A polar protein surface is hard to recognize, because its charged and hydrogen-bonding groups are already well served by water, and a binder must offer them partners at least as good. The site studied here, on a bacterial DUF7508 domain-containing protein, posed that problem with acidic side chains lying near an arginine. The binder was an antibody Fv. All structures and outcomes came from computational prediction, and no binding was measured.

Target sequence: MGKMSKKLRATDSNVEKVPNTSGVYILNRGDKSKYVGSAGAGNLQNRIEQQLDEKRGITSFQYRKTGSEKEARALEKKYRDRINPEQKRI

Starting Fv: VH: QVQLVQSGAEVKKPGSSVKVSCKASGYKFTAHSINWVRQAPGQGLEWMGRVQTGSGNADYAEKFKKRVTITADKSTSTAYMELSSLRSEDTAVYYCARIDPGISGFAYWGQGTLVTVSS VL: EIVLTQSPDFQSVTPKEKVTITCSANSAVENIYWYQQKPDQSPKLWVHGTSNLESGVPSRFSGSGSGTDFTLTINSLEAEDAATYYCHHYDSSLDTFGGGTKVEIK

Structure prediction before any mutation:
Amino acid sequence: MGKMSKKLRATDSNVEKVPNTSGVYILNRGDKSKYVGSAGAGNLQNRIEQQLDEKRGITSFQYRKTGSEKEARALEKKYRDRINPEQKRI
Amino acid sequence: QVQLVQSGAEVKKPGSSVKVSCKASGYKFTAHSINWVRQAPGQGLEWMGRVQTGSGNADYAEKFKKRVTITADKSTSTAYMELSSLRSEDTAVYYCARIDPGISGFAYWGQGTLVTVSS
Amino acid sequence: EIVLTQSPDFQSVTPKEKVTITCSANSAVENIYWYQQKPDQSPKLWVHGTSNLESGVPSRFSGSGSGTDFTLTINSLEAEDAATYYCHHYDSSLDTFGGGTKVEIK
């Protein structure tokens, strides 16, 4: 069972260090907003990479690798509910 | 070492089209969108649009939306901007540019491509 | 759509004097970016996130502001600072530039 990583600056160098496994991630736009997502096996690094390009203004990110996509999606819901209780989960 | 190298200057007739290329190197091409910005002689910078190089999705400034197509070729790490129905007002230097993650400003620029539209 | 209005369009300033360039948005924006451009060159990112100087930018430059009003300041103008300066904003899908401010040495 892994832990959520410390905050990493949103740089290519830090993205390259992310294992390309299944997992969950948190994206931070300064201190004001956080986004939660997940990726299936082989896709964690690629998904974070795509999100940093798509969302713009993300200053840091965190990740937690998981043993399966099912675990990643369960953790995604857990983190999303805790961070953004007002937002509708999908 | 991020580099954006653009195709050479072009002279075009009104009513024709131009397609400018932007070859990227030194990074993972599909990780970063390519933006296009033009500058008419003596004038300011004007954002035209961008392509998400991984998905092919593009966004366009309203002014250019009907005449511009921005694409990416993953196999050659090259983005393209095609502007059709050229007019003399389209005479400008056309730049490609890329953001740096986390800072979100245009940190990398191509050298520019002069397109001259004259009869 | 955000519109950025820069002021002034042009400044001719004695060396060592202070230069102030303003960028006003038609509605509140979170951040502004600044670019320096010299003749026949590509623009260079100069300031990101309103106040963060890019590597190699001299400390005589500073950026500030919030809401609708932002400034780029050169505390003591040097000859190499003669250039045109642009502000820039983005939202989720669109990028916008100000009209530019040309700074010359008097």

Numbering runs sequentially along each chain, without an antibody scheme. Binder residues are marked VH or VL, and unmarked residues belong to the target. Initially, CDR-H1 met D12, E49 and D53, while CDR-H3 reached A10 and joined CDR-L3 around R56. Each mutant was made from, and compared with, the best design so far, called the reference.

## Mutant 1: a histidine and a glycine

VH H32Y/G102T replaced a histidine that hydrogen-bonded to D12 and a glycine whose backbone bonded to that of A10. With these mutations, the predicted association with the target deteriorated sharply. No reliable docking emerged. Both residues grew, so crowding at either position was a plausible cause.

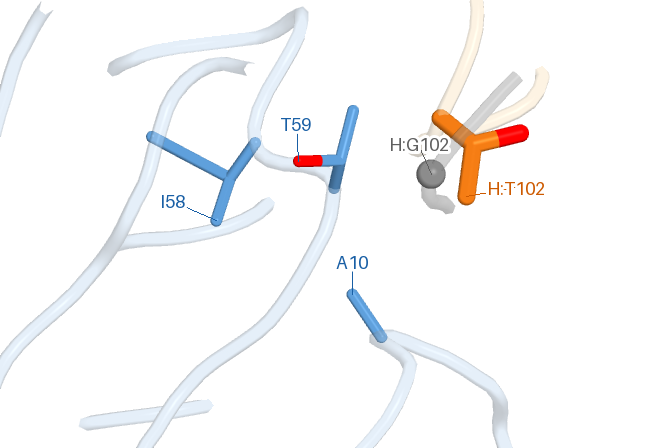
VH G102T is shown with target A10, I58 and T59, the old side chain gray, the new one orange and the target's residues blue. In every panel, a dashed line is a polar contact in that particular model; a bond that most other predictions lack is treated as absent in the text.

## Mutant 2: the middle of CDR-H3 and a tyrosine

VH P101E/G102F came with VL Y90W. The proline had grazed A10 and D12, the glycine had bonded to A10, and the tyrosine had rested against R56. As far as predicted binding went, the combination was severely detrimental. The model could not place the Fv with confidence. An acid near D12 or the added aromatic bulk might have been responsible.

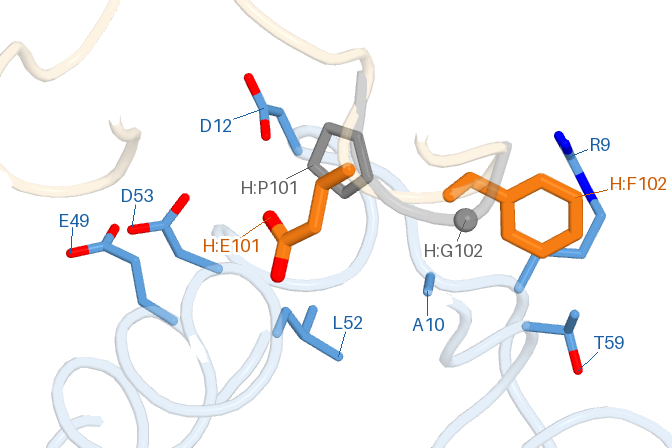
VH P101E/G102F is overlaid on the earlier design's pose, near target A10, D12, L52 and D53.

## Mutant 3: two changes of charge

VH K28T/S104D altered a lysine that formed a salt bridge with E49 and a serine that hydrogen-bonded to R56 and the G57 backbone. The computed verdict was greatly reduced binding. The aspartate kept those bonds, but the threonine only brushed N46 and E49. VH H32 lost D12, which now lay near both VH R98 and VH D100. Making the binder more negative probably suited this acidic surface poorly.

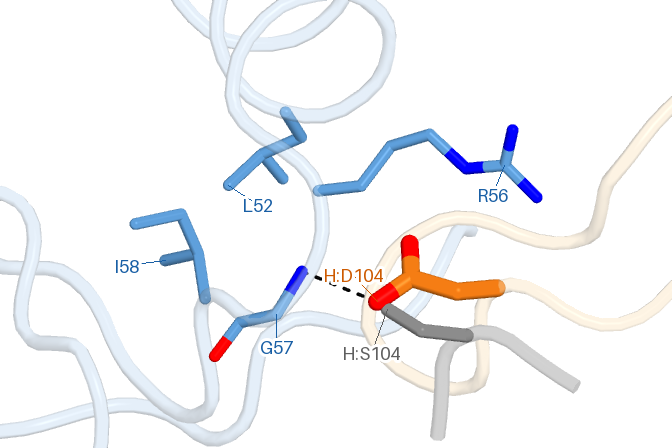
VH S104D is shown with target L52, R56, G57 and I58.

## Mutant 4: three polar replacements

VH S33T was combined with VL E30D/Y90Q. The serine had bonded to D53 through backbone and side chain, the glutamate had skimmed R29, and the tyrosine had lain against R56. Here the mutations lowered predicted binding. Threonine preserved the D53 bonds and glutamine still met R56, although VH S104 lost its backbone bond to that arginine. The contacts did not identify a culprit.

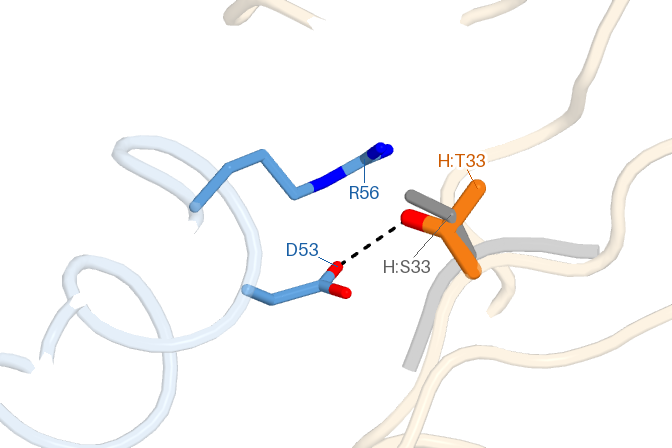
VH S33T is shown with target D53 and R56.

## Mutant 5: aromatic to aliphatic

VL Y90I alone exchanged the ring lying against R56 for a branched hydrocarbon. In the model, it appeared to improve binding, and it became the reference. Isoleucine still contacted R56, VL S92 gained a backbone bond to it, and VL E30 formed a salt bridge with R29, while VH I99 and VH S104 lost contacts with R56. The smaller residue may have let the light chain settle closer.

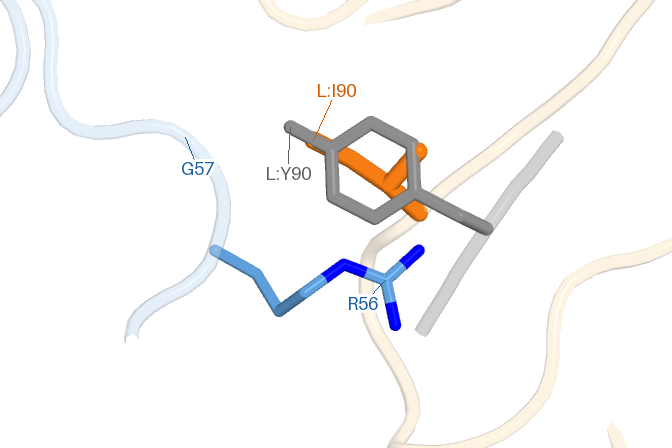
VL Y90I is shown with target R56 and G57.

## Mutant 6: the periphery near D12

VH Y27H/R98N/D100E changed a tyrosine and an arginine at the fringe of D12, and an aspartate with no persistent target contact. The mutant's predicted engagement faded markedly. Histidine still grazed D12, asparagine made no lasting contact, and glutamate brushed T11. Such small differences hardly explained the loss; removing a positive charge near D12 or disturbing the loops' support might have contributed.

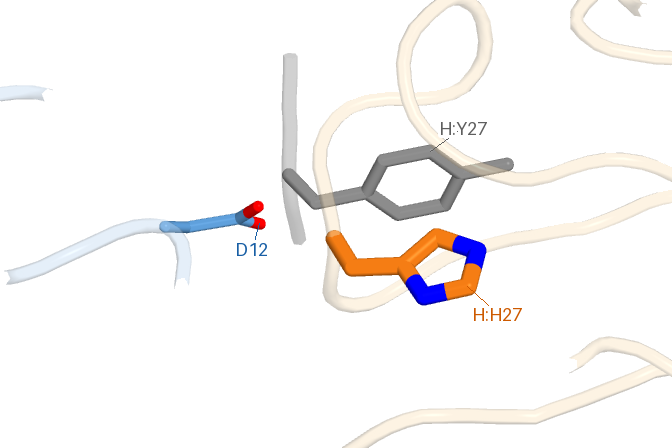
VH Y27H is shown with target D12.

## Mutant 7: a pair of asparagines

VH A31N/S104N replaced an alanine resting on E49 and a serine that, in this reference, only skimmed G57 and I58. With them, the modelled association deteriorated. VH N31 hydrogen-bonded to N46, E49 and Q50, and VH N104 to the G57 backbone. However, VH K28 lost its salt bridge, VH H32 switched from D12 to E49, and VH D100 approached the like-charged D12. The new bonds apparently did not repay those costs.

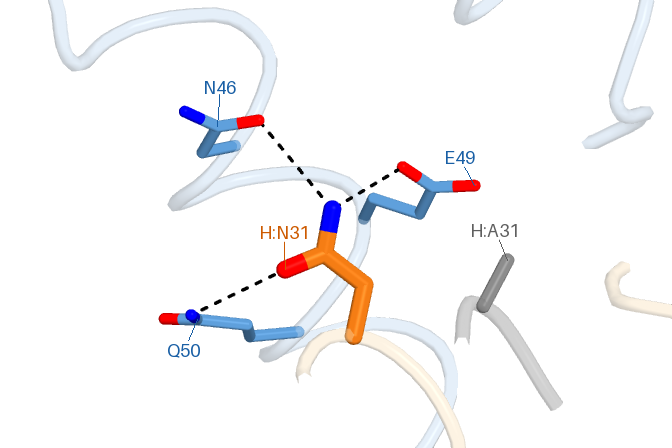
VH A31N is shown with target N46, E49 and Q50.

## Mutant 8: a lysine facing D53

VH S33K put a long, positive side chain in place of the serine bonded to D53. For predicted binding, this was strongly detrimental, and no credible complex was found. Although the charges were complementary, the position probably needed a compact hydrogen-bond donor and had no room for lysine.

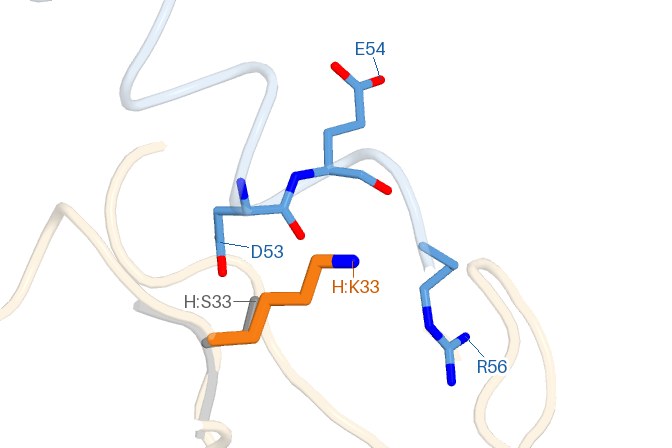
VH S33K is overlaid on the earlier design's pose, with target D53, E54 and R56.

## Mutant 9: three nonpolar replacements

VH A31L/S33G/D100I changed the alanine on E49, the serine on D53 and the aspartate that lacked a regular partner. The predicted verdict was much weaker binding. The Fv's position became uncertain. Loss of the hydroxyl serving D53 was one likely cause, and leucine facing a polar helix another.

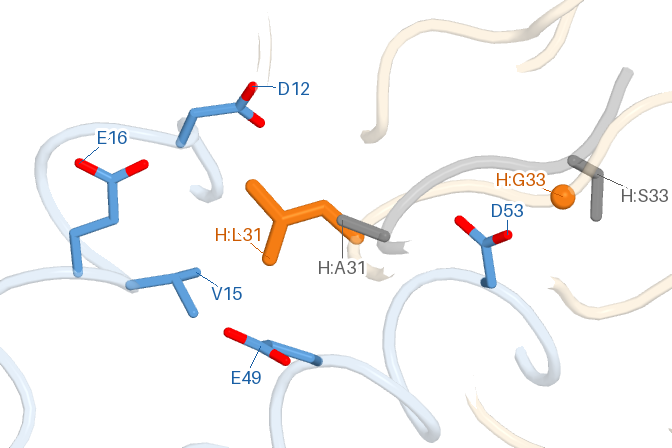
VH A31L/S33G is shown with target D12, E49 and D53.

## Mutant 10: changes in three loops

VH A31N/P101I was joined by the reversion VL I90Y. The alanine had touched E49, the proline had just reached A10 and I58, and the isoleucine had met R56. Here the mutations raised predicted binding, and all three entered the reference.

VH N31 again bonded to N46, E49 and Q50, VH H32 again turned to E49, and VH K28 traded its salt bridge for a hydrogen bond to N46. The tyrosine lay against R56, and VH I101 nestled against T11, D12, L52 and D53. Covering that partly nonpolar patch may have supplied what mutant 7 lacked, although no mutant isolated the effect.

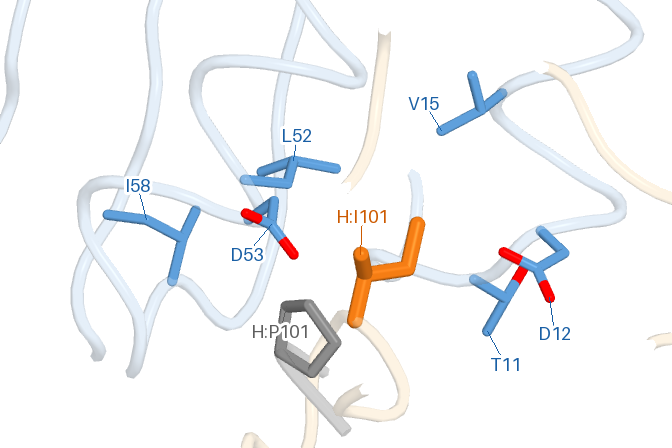
VH P101I is shown with target T11, D12, L52 and D53.

## Mutant 11: a charge reversal and an amide

VH D100K/S104N altered the aspartate now close to D12 and the serine again bonded to R56 and G57. The pair appeared to improve binding in the model and was carried forward. Lysine merely grazed D12, suggesting relief of repulsion more than a new attraction. Asparagine packed against R56 and bonded to its backbone, VH H32 gained a bond to D53, and VL E30 paired with R29. The two mutations' shares could not be separated.

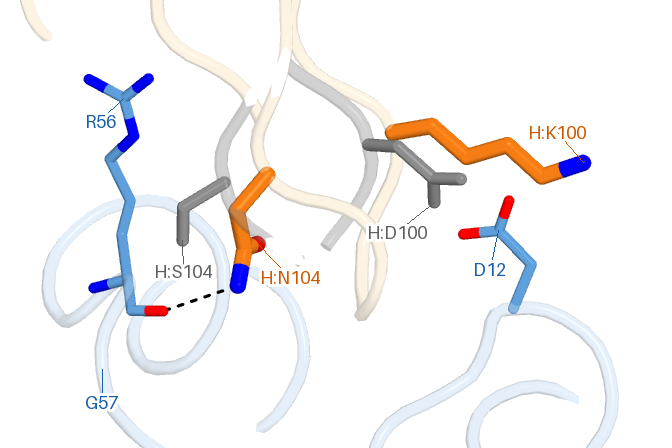
VH D100K/S104N is shown with target D12, R56 and G57.

## Mutant 12: the lysine of CDR-H1

VH K28T alone removed the side chain bonded to N46. Predicted engagement remained about steady, and the reference stayed. Threonine only skimmed N46, and VH N104 lost its backbone bond to R56. The lysine thus seemed dispensable here, which did not settle its value in mutant 3, where it had been paired with E49.

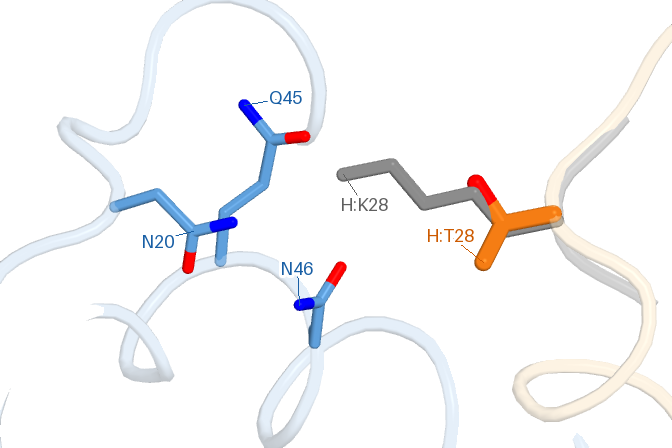
VH K28T is shown with target N20, Q45 and N46.

## Mutant 13: the aspartate of CDR-L3

VL D95S removed the carboxylate that formed a salt bridge with R56. With this mutation, the computed association weakened. Serine found no stable partner, and both VH I99 and VH N104 lost contacts with R56. The acid probably held the arginine in position for its other neighbors.

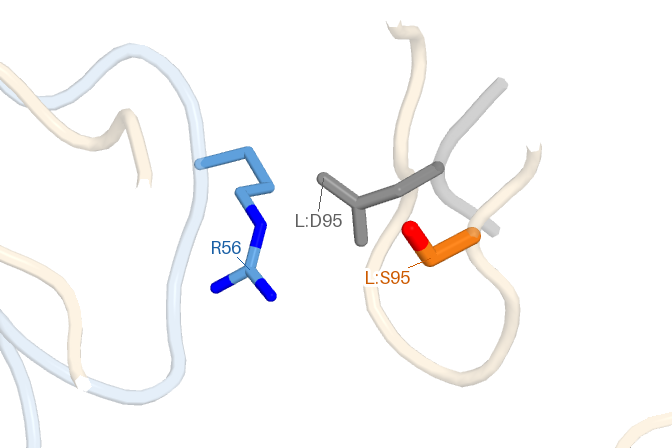
VL D95S is shown with target R56.

## Mutant 14: the surroundings of R56

VH R50Y with VL Y90K/D95S changed three neighbors of R56: a like-charged arginine, a tyrosine that lay against it and bonded to its backbone, and its salt-bridge partner. In predicted binding, the set was heavily detrimental. None of the replacements kept a lasting target contact. The loss exceeded that from VL D95S alone, perhaps because lysine replaced a packing surface with a repelling charge.

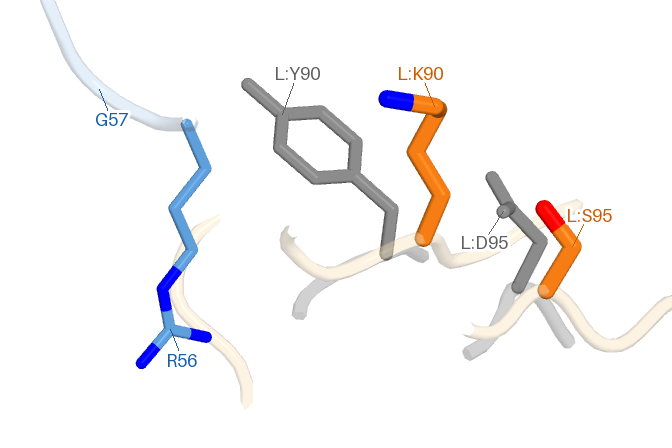
VL Y90K/D95S is shown with target R56 and G57.

## Mutant 15: two branched side chains

VH S33T/A107I changed the serine on D53 and an alanine with no sustained target contact. The computed verdict was essentially unchanged binding, and neither mutation was kept. Threonine retained the D53 bonds, while isoleucine gained no partner. A small hydroxyl residue therefore seemed sufficient, suggesting that the VL mutations had accounted for the decline in mutant 4.

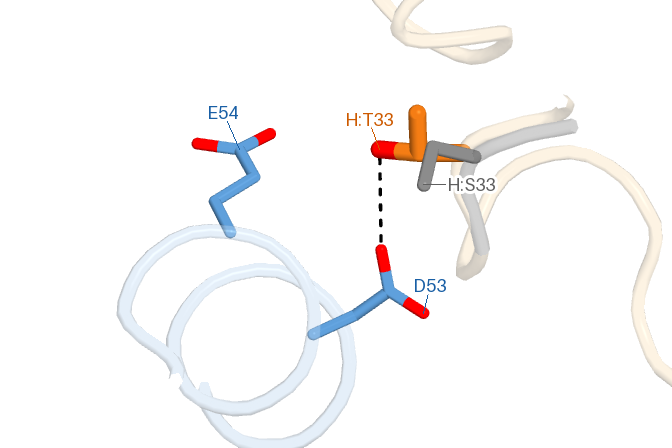
VH S33T is shown with target D53 and E54.

## Mutant 16: an arginine and an isoleucine

VH R50E/I99T reversed the positive charge near R56 and replaced an isoleucine packed against D53 and R56. Here the mutations lowered modelled binding. Glutamate only brushed R56, forming no salt bridge. Threonine hydrogen-bonded to D53 but gave up the packing, and VH N104 lost its bond to the R56 backbone. The nonpolar contact may have been worth more than the bond replacing it.

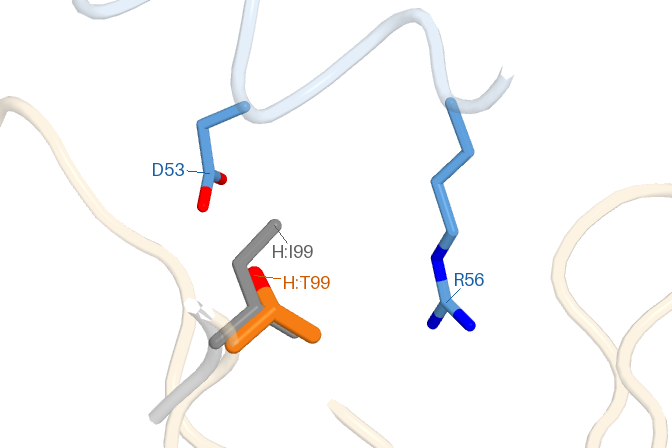
VH I99T is shown with target D53 and R56.

## Mutant 17: acids in CDR-L3

VL S92D/D95E changed a serine with no regular contact in this reference and lengthened the acid paired with R56. The pair appeared to have little effect on predicted binding and was not retained. Glutamate preserved the salt bridge, suggesting that charge mattered more than length. The new aspartate grazed R29, VL E30 lost its pairing with that residue, and VH K100 gained one with D12.

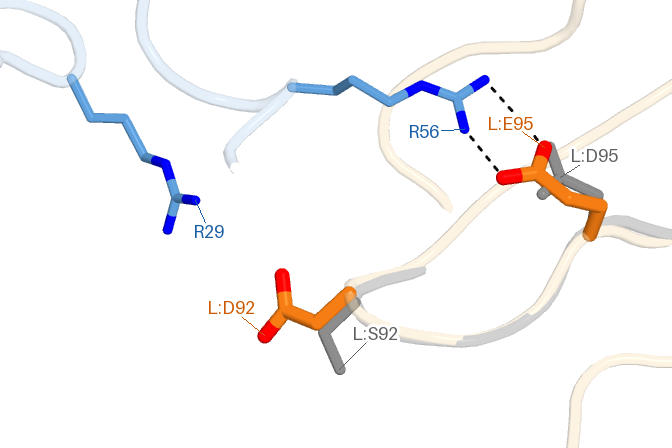
VL S92D/D95E is shown with target R29 and R56.

## What the site asked of a binder

The best design was mutant 11, which carried VH A31N/D100K/P101I/S104N and the original VL. Its interface was modelled with confidence, and its predicted binding was far better than that of the starting Fv.

Final Fv: VH: QVQLVQSGAEVKKPGSSVKVSCKASGYKFTNHSINWVRQAPGQGLEWMGRVQTGSGNADYAEKFKKRVTITADKSTSTAYMELSSLRSEDTAVYYCARIKIGINGFAYWGQGTLVTVSS VL: EIVLTQSPDFQSVTPKEKVTITCSANSAVENIYWYQQKPDQSPKLWVHGTSNLESGVPSRFSGSGSGTDFTLTINSLEAEDAATYYCHHYDSSLDTFGGGTKVEIK

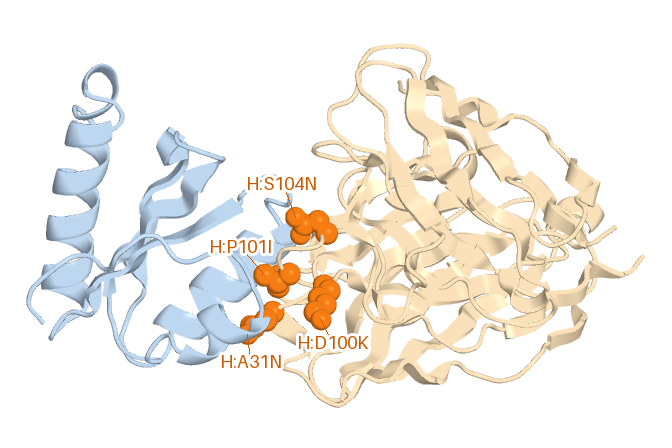
The final complex is shown with the target pale blue, the binder pale orange and the side chains that differ from the start as orange spheres.

The predictions favored an interface anchored on D53 and R56. For D53, they favored serine or threonine at VH 33, supported by VH H32. For R56, they favored an acid at VL 95 and a packing residue, tyrosine or isoleucine, at VL 90, with VH I99 alongside. The combinations that gained also offered isoleucine at VH 101 to the patch around L52, lysine in place of an acid at VH 100 near D12, and asparagines at VH 31 and VH 104 to the polar helix and the R56 backbone. Those asparagines depended on context, since together they had lost ground in an earlier reference.

The predictions argued most directly against lysine at VH 33 and against removing the acid at VL 95. Less certainly, because other mutations came along, they disfavored enlarging VH G102, placing acids near D12 and putting a positive charge at VL 90. Opposite charges and extra hydrogen bonds seemed useful only where they fitted the space and preserved the packing around them.